# A nanobody against a DUF1273 protein

The surface that this nanobody covered was mostly helical, with neighboring loops and a little strand at its edge, and it mixed charged, polar and hydrophobic side chains. It belonged to our target, a DUF1273 domain-containing protein from Bacillota.

The target sequence: MDQMEQEALKMREKTVCFTGHRIIEPEKRASLFAQLIDEIKSLLEAGYRYFGAGGALGFDTLAAQAVLKLREEYPQIRLILVLPCKEQTRGWPAADVDIYNEILHQADKVVYTAEHYYRGCMFKRNRHLVDNSSVCICYLTSDHGGTAYTVRYAQSQQLKIVNLADTI

The starting nanobody: EVQLLESGGGEVQPGGSLRLSCAASGFTVRSYAMSWYRQAPGKQREWVSVIRREGSTDYAESVKGRFTISRDNAKNTLYLQMSSLRAEDTAVYYCAKFRIVGIDFLTYWGQGTLVTVKP

Structure prediction before any mutation:
């Protein structure tokens, strides 16, 4: 294993990814945000520094916002956006696009796993997030769908799983 | 108290250049991603450019190659160097700082500086 591969493994061991549902019940948003804040703080104390989010609506957005809020107090935090394509927001309401673009501007690094949309680009993005992380913080309330698939992939890759649905 | 004060606007001929400044107080410019926006008469405010904490930059397609965003951390000041100006660049230019309140993003705006590119 050369020095670049060893450095990548060391960064992976300090990297957290997020995955969760695109729709979050309004009454649960504040408590979920508070749980994100608490869990991210715990991981910072454990030496984690890099936080990867996928840019989707719902949990991805909430997680990115929590990371950015904590970065005001903990400037060592790095928000890394891993995006499936350049057209991810095609067809979204303007208010949601504004929030996405603000997160995009505030991120410490932006990675596009594809240039343009194609069937399956979301799965490629999700795999990239998991492959580069050692912890997955998720909001998973169902045993089917894209989030469940991503969490199962993370489990198969031996990531530590923290499901915030278990604690709220 | 956060304050943003834009300056450097004025009248210029097509093809000309201007440098806009945004003097900031109440926070450290280097600690945030900082943006320029503009608003032409009768139009919605539109994003122009961003400089991120680590120094990377991005531009709206309409200004790419003609505008350069930069900052001077010692002066706590954001800049927009504009060249090859066109009539469609006529607008009030604003610098912007973002703030997170709970789960919401809020924007601080300066008062703006007017750029007029003569037809």

Every structure and outcome here came from a computer prediction of the interface, and none was measured. Each trial mutated the template, meaning the best design up to that point, and was compared with it. Numbering ran sequentially along each chain and followed no antibody scheme.

## 1. Position 105

We began in CDR3, with isoleucine in place of Phe105, whose ring lay against the target's Gln65, Glu102 and Ile103.

The mutation was predicted to strengthen binding and entered the template. Isoleucine kept the contacts with target Gln65 and Ile103 and exchanged Glu102 for Ile99. A branched aliphatic side chain probably fitted well beside the target's own isoleucines.

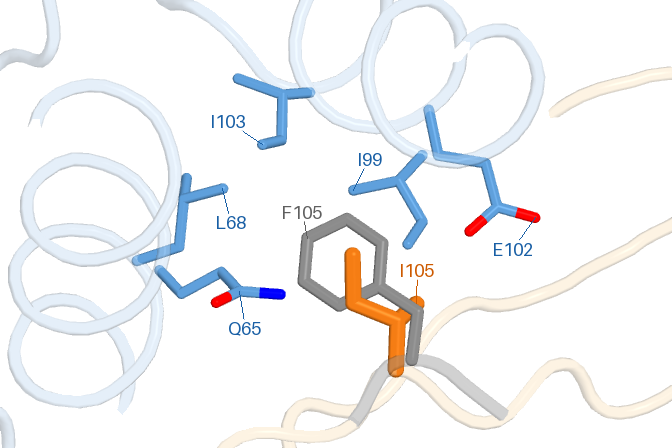
Isoleucine (orange) in place of Phe105 (gray), with target Gln65, Ile99, Glu102 and Ile103 in blue. Each close-up shows one of several predicted models, with close polar atoms joined by dashes; a bond that most other predictions lack is treated as absent in the text.

## 2. Positions 102 and 105

Next came valine in place of Gly102, which grazed target Phe33, and histidine in place of Ile105, which touched target Gln65, Ile99 and Ile103.

Predicted affinity was far lower, and the template stood. The nanobody could no longer be placed reliably. Valine may have strained the loop, or polar histidine may have suited the isoleucines poorly.

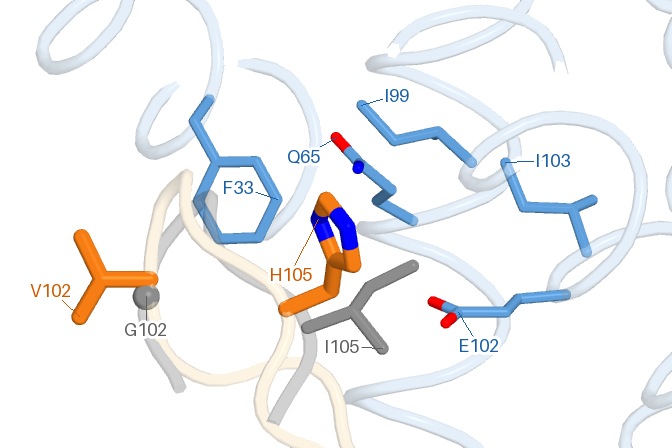
Valine in place of Gly102 and histidine in place of Ile105, with target Phe33, Gln65, Ile99 and Ile103.

## 3. Position 33

In CDR1, glutamine went in place of Ala33, which rested against target Gln106.

This variant was expected to be a much weaker binder and was dropped. No dependable binding geometry emerged, perhaps because the site had room only for a small side chain.

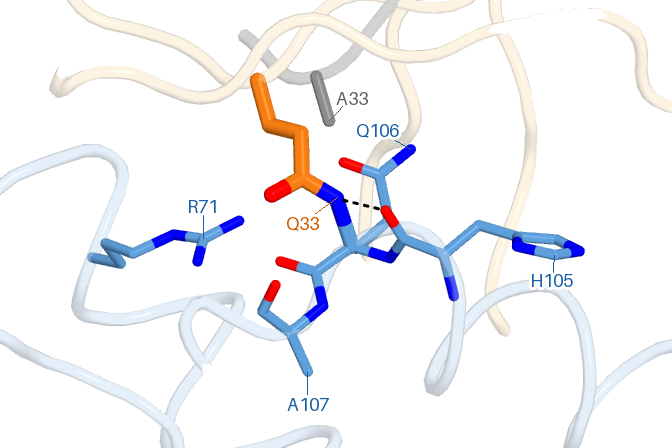
Glutamine in place of Ala33, with target Arg71, His105, Gln106 and Ala107.

## 4. Position 53

This trial put lysine in place of Arg53, in CDR2. The arginine formed a salt bridge with target Asp108, hydrogen-bonded to the target backbone at Pro75 and Ile77, and lay against target Arg71 despite their like charges.

The mutation was predicted to weaken binding greatly, so arginine stayed. The arrangement of the complex became uncertain. Positive charge alone seemed insufficient, since lysine lacks the flat guanidinium group that donates hydrogen bonds across a wide span.

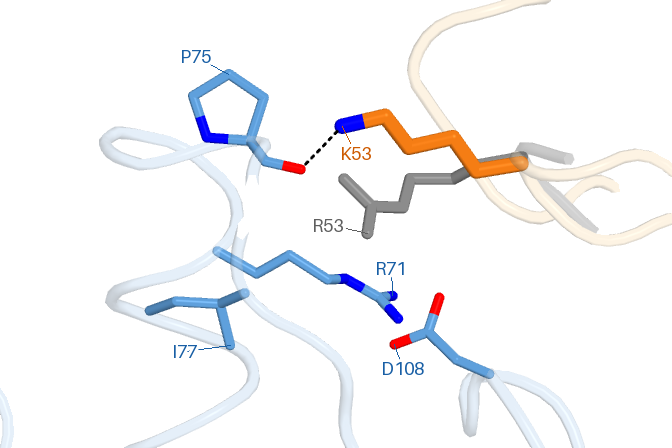
Lysine in place of Arg53, with target Arg71, Pro75, Ile77 and Asp108.

## 5. Positions 53 and 105

Valine in place of Arg53, the partner of target Asp108, was paired with histidine in place of Ile105, the neighbor of target Ile99 and Ile103.

Together they were predicted to diminish binding sharply, and neither was kept. There was no trustworthy pose to inspect. Losing either the arginine's polar bonds or the isoleucine's packing could have been responsible.

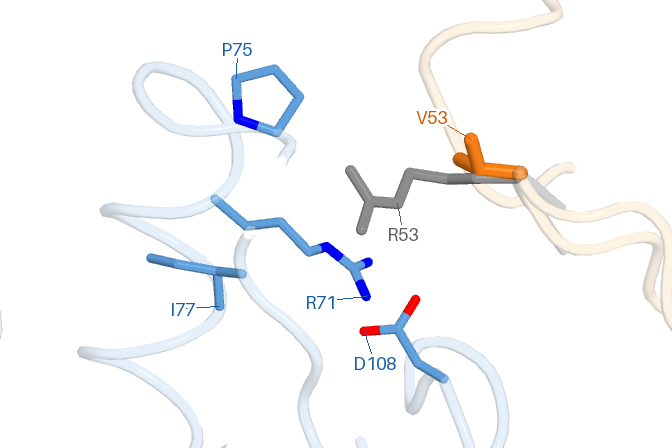
Valine in place of Arg53, laid onto the earlier design's pose, with target Arg71, Pro75, Ile77 and Asp108.

## 6. Positions 100 and 106

Back in CDR3, valine went in place of Ile100, which touched target Leu68 and Lys69. With it came glutamate in place of Leu106, which had no lasting target contact.

Predicted affinity was higher, and both joined the template. Val100 lay against target Gln65 and Lys69, Glu106 stayed free of the target, and binder Ile103 lost its backbone hydrogen bond to Gln65. These contacts did not explain the gain.

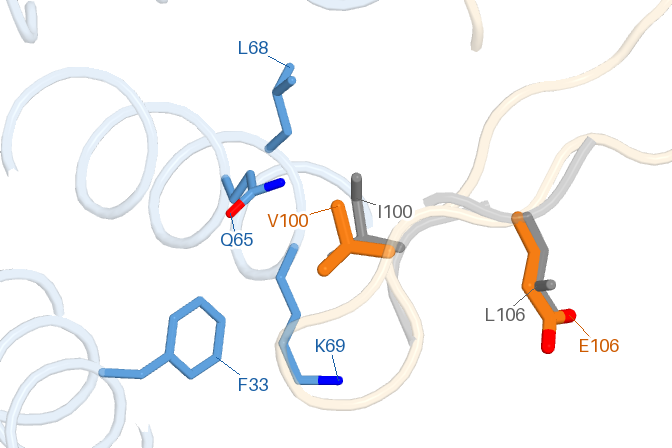
Valine in place of Ile100 and glutamate in place of Leu106, with target Phe33, Gln65, Leu68 and Lys69.

## 7. Position 54

Then came aspartate in place of Glu54, in CDR2. The glutamate leaned on target Arg78 and formed a salt bridge with it, while also approaching the target's negative Asp108.

The change was predicted to boost binding and was carried forward. Aspartate gave up the salt bridge and only brushed Asp108. The shorter side chain may have eased repulsion beside the very residue that binder Arg53 engaged.

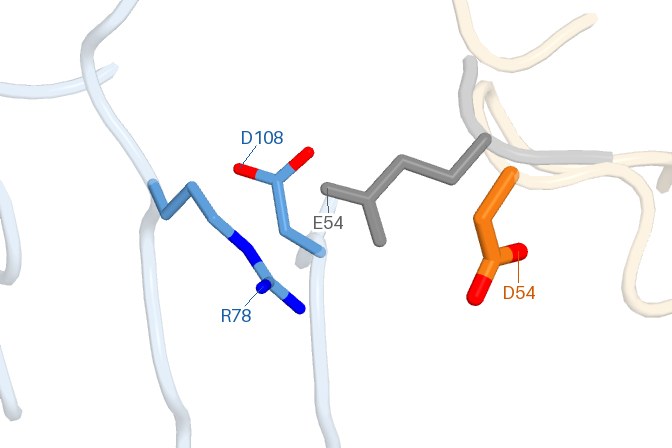
Aspartate in place of Glu54, with target Arg78 and Asp108.

## 8. Positions 31 and 98

This trial put asparagine in place of Ser31, a CDR1 residue with no regular target partner, and arginine in place of Phe98, which packed from CDR3 against target Leu68, Glu102 and Gln106.

The result was expected to be a far weaker binder and was set aside. Asn31 found no partner. Arg98 made salt bridges with target Asp98 and Glu102 and a backbone hydrogen bond to Gln106, but left Leu68. Binder Tyr37 also lost its hydrogen bond to Glu102. The new bonds apparently did not offset the costs, which could have come from either mutation.

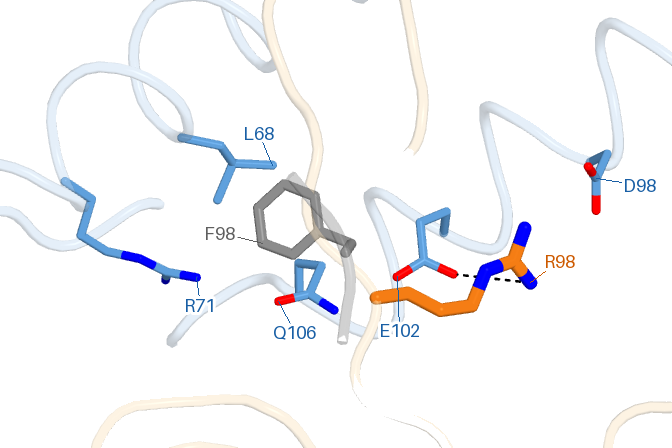
Arginine in place of Phe98, with target Leu68, Asp98, Glu102 and Gln106.

## 9. Position 53

Glutamine was tried in place of Arg53, which still linked target Asp108 with the backbone at Pro75 and Ile77.

Predicted affinity was much lower, leaving the template unchanged. The nanobody had no well-defined placement. Glutamine can donate hydrogen bonds, but it is shorter and neutral, and probably could not reproduce that network.

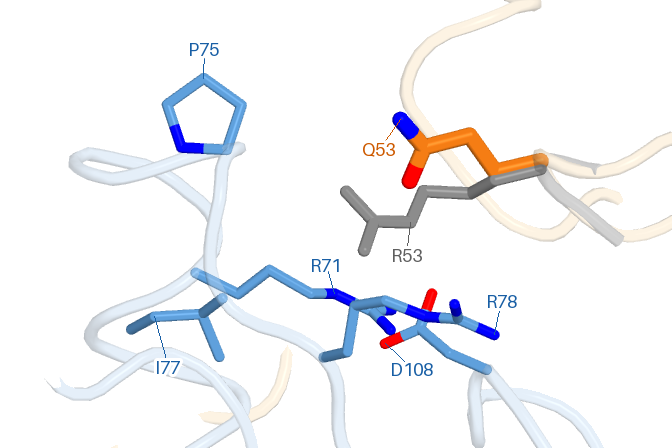
Glutamine in place of Arg53, laid onto the earlier design's pose, with target Arg71, Pro75, Ile77 and Asp108.

## 10. Positions 31, 98 and 104

Here we had asparagine in place of Ser31, arginine in place of Phe98 and glutamate in place of Asp104. Of the old residues, only Phe98 consistently touched the target, at Leu68, Glu102 and Gln106.

The combination was predicted to weaken binding severely and was discarded. Arg98 bonded to target Glu102 and Gln106, while the other new residues made no stable contact. Binder Tyr32, Tyr37 and Ile103 lost their contacts with target Glu72, Glu102 and Phe33, respectively, suggesting a wider loosening.

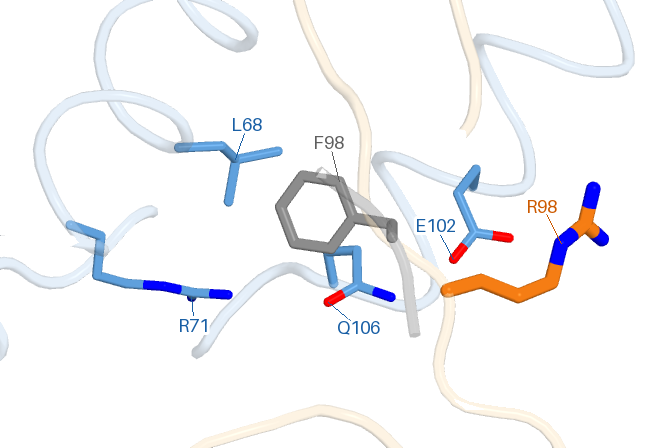
Arginine in place of Phe98, with target Leu68, Arg71, Glu102 and Gln106.

## 11. Position 31

Asparagine in place of Ser31 now appeared alone. The serine had no persistent contact with the target.

This mutation was predicted to diminish binding greatly, so the template kept serine. Asparagine did not engage the target either, and binder Val100 gained packing on target Gln65, so the contacts left the loss unexplained. The result did mean that trials 8 and 10 could not simply be blamed on Arg98.

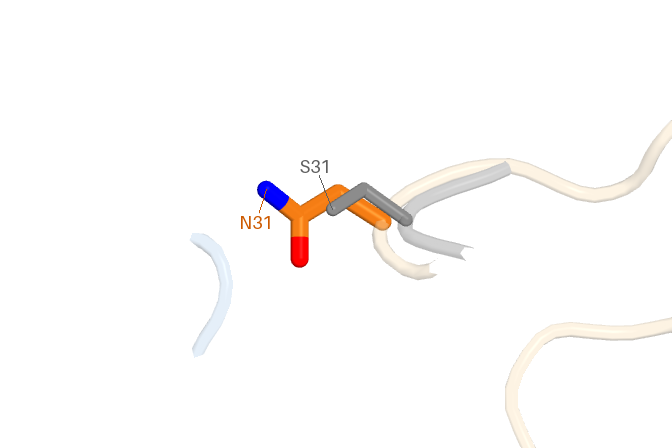
Asparagine in place of Ser31, with no target residue near enough to be drawn.

## 12. Positions 30, 31 and 103

Serine in place of Arg30 and asparagine in place of Ser31 came with proline in place of Ile103. The old CDR1 residues had no steady partners, while the isoleucine lay against target Arg29 and Phe33.

This design was expected to be a stronger binder and became the template. Pro103 kept that packing and added a backbone hydrogen bond to target Arg29, which also gained a salt bridge with binder Asp104. Binder Val100 exchanged target Leu68 for Phe33 and Gln65, while Ser30 and Asn31 remained unengaged. Proline may have shaped CDR3 favorably, although its effect could not be separated from that of Ser30.

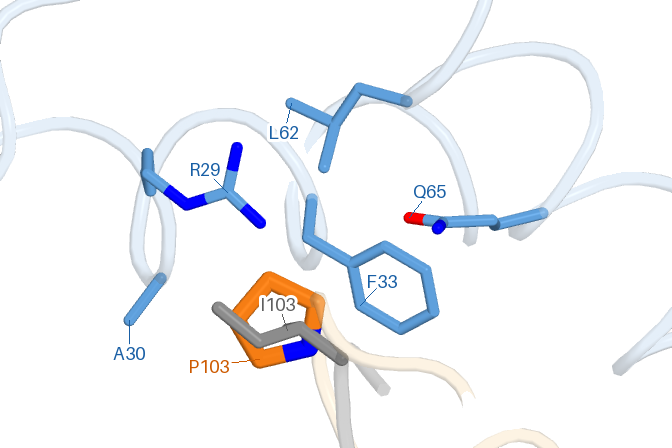
Proline in place of Ile103, with target Arg29, Phe33 and Gln65.

## 13. Positions 32 and 104

Asparagine went in place of Tyr32, which rested on target Glu72, and leucine in place of Asp104, the salt-bridge partner of target Arg29.

Predicted affinity was lower, and neither mutation was retained. Both positions lost hold of the target. Binder Ala33 and Pro103 also lost their backbone hydrogen bonds, and new bonds from binder Arg52 to the target backbone apparently did not compensate.

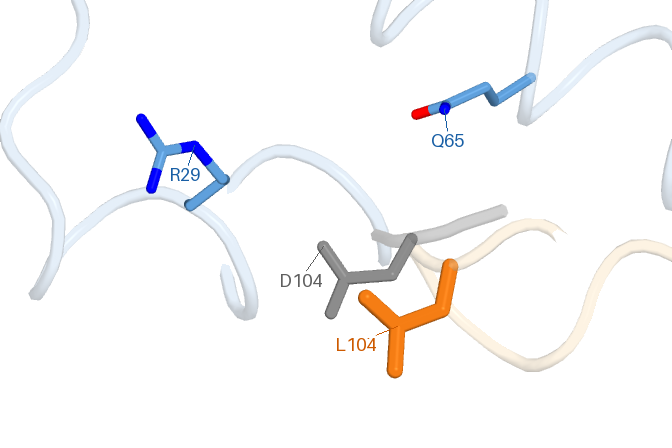
Leucine in place of Asp104, with target Arg29 and Gln65.

## 14. Position 98

Arginine in place of Phe98 was then tested by itself. The ring still touched target Leu68, Glu102 and Gln106.

The mutation was predicted to weaken binding by a wide margin and was not adopted. Arg98 formed salt bridges with target Asp98 and Glu102, and binder Arg99 gained one with target Glu72. However, the Leu68 contact disappeared, binder Val100 left target Phe33 and Lys69, and binder Pro103 lost its hydrogen bond. On this template, the added charge pairs may not have repaid the disturbance to CDR3.

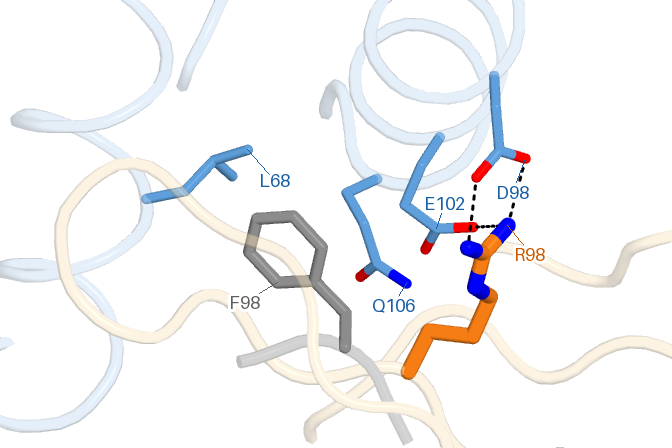
Arginine in place of Phe98, with target Leu68, Asp98, Glu102 and Gln106.

## 15. Position 53

Leucine went in place of Arg53, which lay on target Arg71, approached Arg78, and bonded to Asp108 and the Pro75 backbone.

The variant was expected to be a weaker binder, so arginine remained. The drop was milder than earlier ones at this position, though on a different template. Leucine preserved the packing on Arg71 without the polar bonds, and binder Val50 lost touch with target His105. Packing seemed to supply only part of what arginine offered.

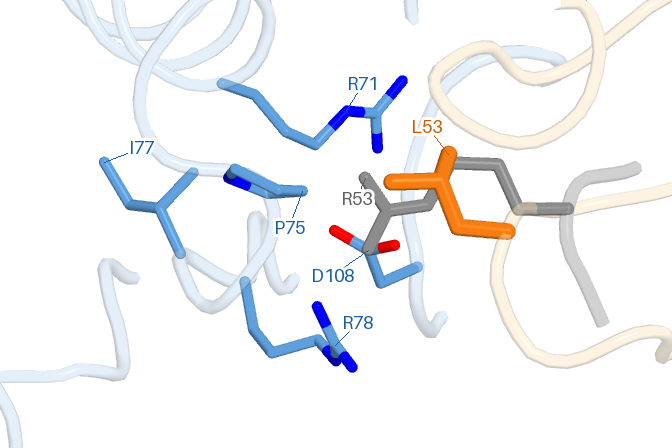
Leucine in place of Arg53, with target Arg71, Pro75, Arg78 and Asp108.

## 16. Positions 29 and 98

This trial combined phenylalanine in place of Val29, which had no sustained target contact, with arginine in place of Phe98, which lay against target Leu68, Glu102 and Gln106.

The pair was predicted to strengthen binding and entered the template. The pose shifted, with Arg98 making a salt bridge to target Glu102 and a backbone hydrogen bond to Gln106. Binder Asn31 and Arg52 gained hydrogen bonds to the target backbone at Arg71 and Leu104, respectively, while binder Tyr32 and Val100 lost some packing.

Only Phe29 distinguished this design from that of trial 14, yet it found no target partner. It may have acted from within the nanobody, reshaping CDR1 toward a pose that accommodated Arg98.

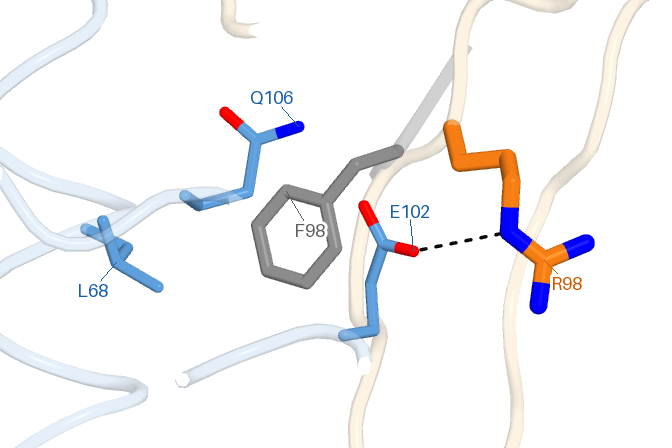
Arginine in place of Phe98, with target Leu68, Glu102 and Gln106.

## 17. Positions 31 and 53

Isoleucine went in place of Asn31, now bonded to the backbone of target Arg71, and tyrosine in place of Arg53, bonded to target Pro75, Ile77 and Asp108.

Predicted affinity was far lower, and the template was retained. No convincing complex emerged. Isoleucine's side chain cannot hydrogen-bond and tyrosine lacks arginine's charge, so either mutation might have removed an anchor.

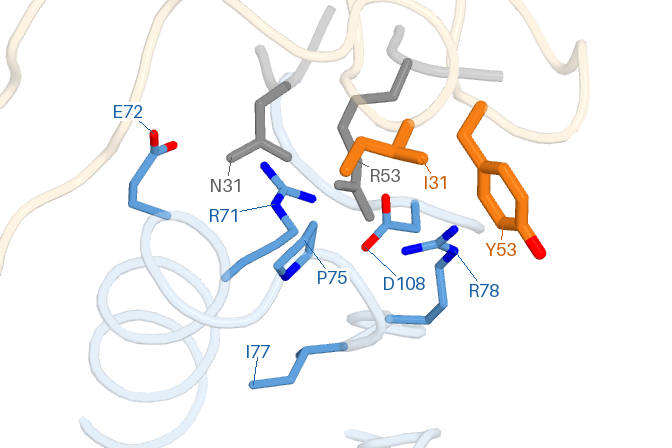
Isoleucine in place of Asn31 and tyrosine in place of Arg53, with target Arg71, Pro75, Ile77 and Asp108.

## What the predictions favored

The best design overall came from trial 16, with a predicted affinity far higher than at the start and a confidently modelled interface. Its new residues were Phe29, Ser30, Asn31, Asp54, Arg98, Val100, Pro103, Ile105 and Glu106.

Its sequence: EVQLLESGGGEVQPGGSLRLSCAASGFTFSNYAMSWYRQAPGKQREWVSVIRRDGSTDYAESVKGRFTISRDNAKNTLYLQMSSLRAEDTAVYYCAKRRVVGPDIETYWGQGTLVTVKP

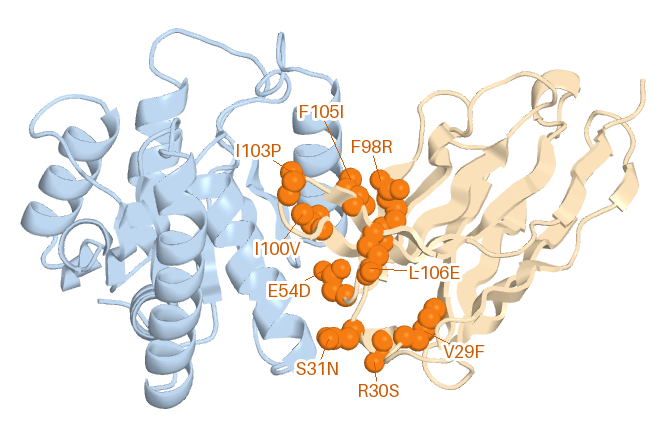
The whole final complex, with the target in pale blue, the binder in pale orange and side chains that differ from the start as orange spheres.

So what did this target want from a binder? The predictions most consistently favored arginine at binder position 53, reaching target Asp108 and the backbone at Pro75 and Ile77, with the shorter acid, aspartate, beside it at 54. They favored small Ala33 against target Gln106. Binder Trp47, Val50 and Arg52 gathered around target His105, although alternatives there went untested.

In CDR3, the favored design set aliphatic side chains against the helices: Val100 on target Gln65 and Glu102, and Ile105 around target Ile99. Its Arg98 and Arg99 paired with target Glu102 and Glu72. Context mattered, because Arg98 was favored only alongside binder Phe29, and Asn31 only once Ser30 and Pro103 were present.

The predictions argued against replacing Arg53, putting a long side chain at 33, or introducing Asn31 or Arg98 alone. Less directly, since these came in combinations, they also argued against histidine at 105, valine at 102, and removing Tyr32 and Asp104 together.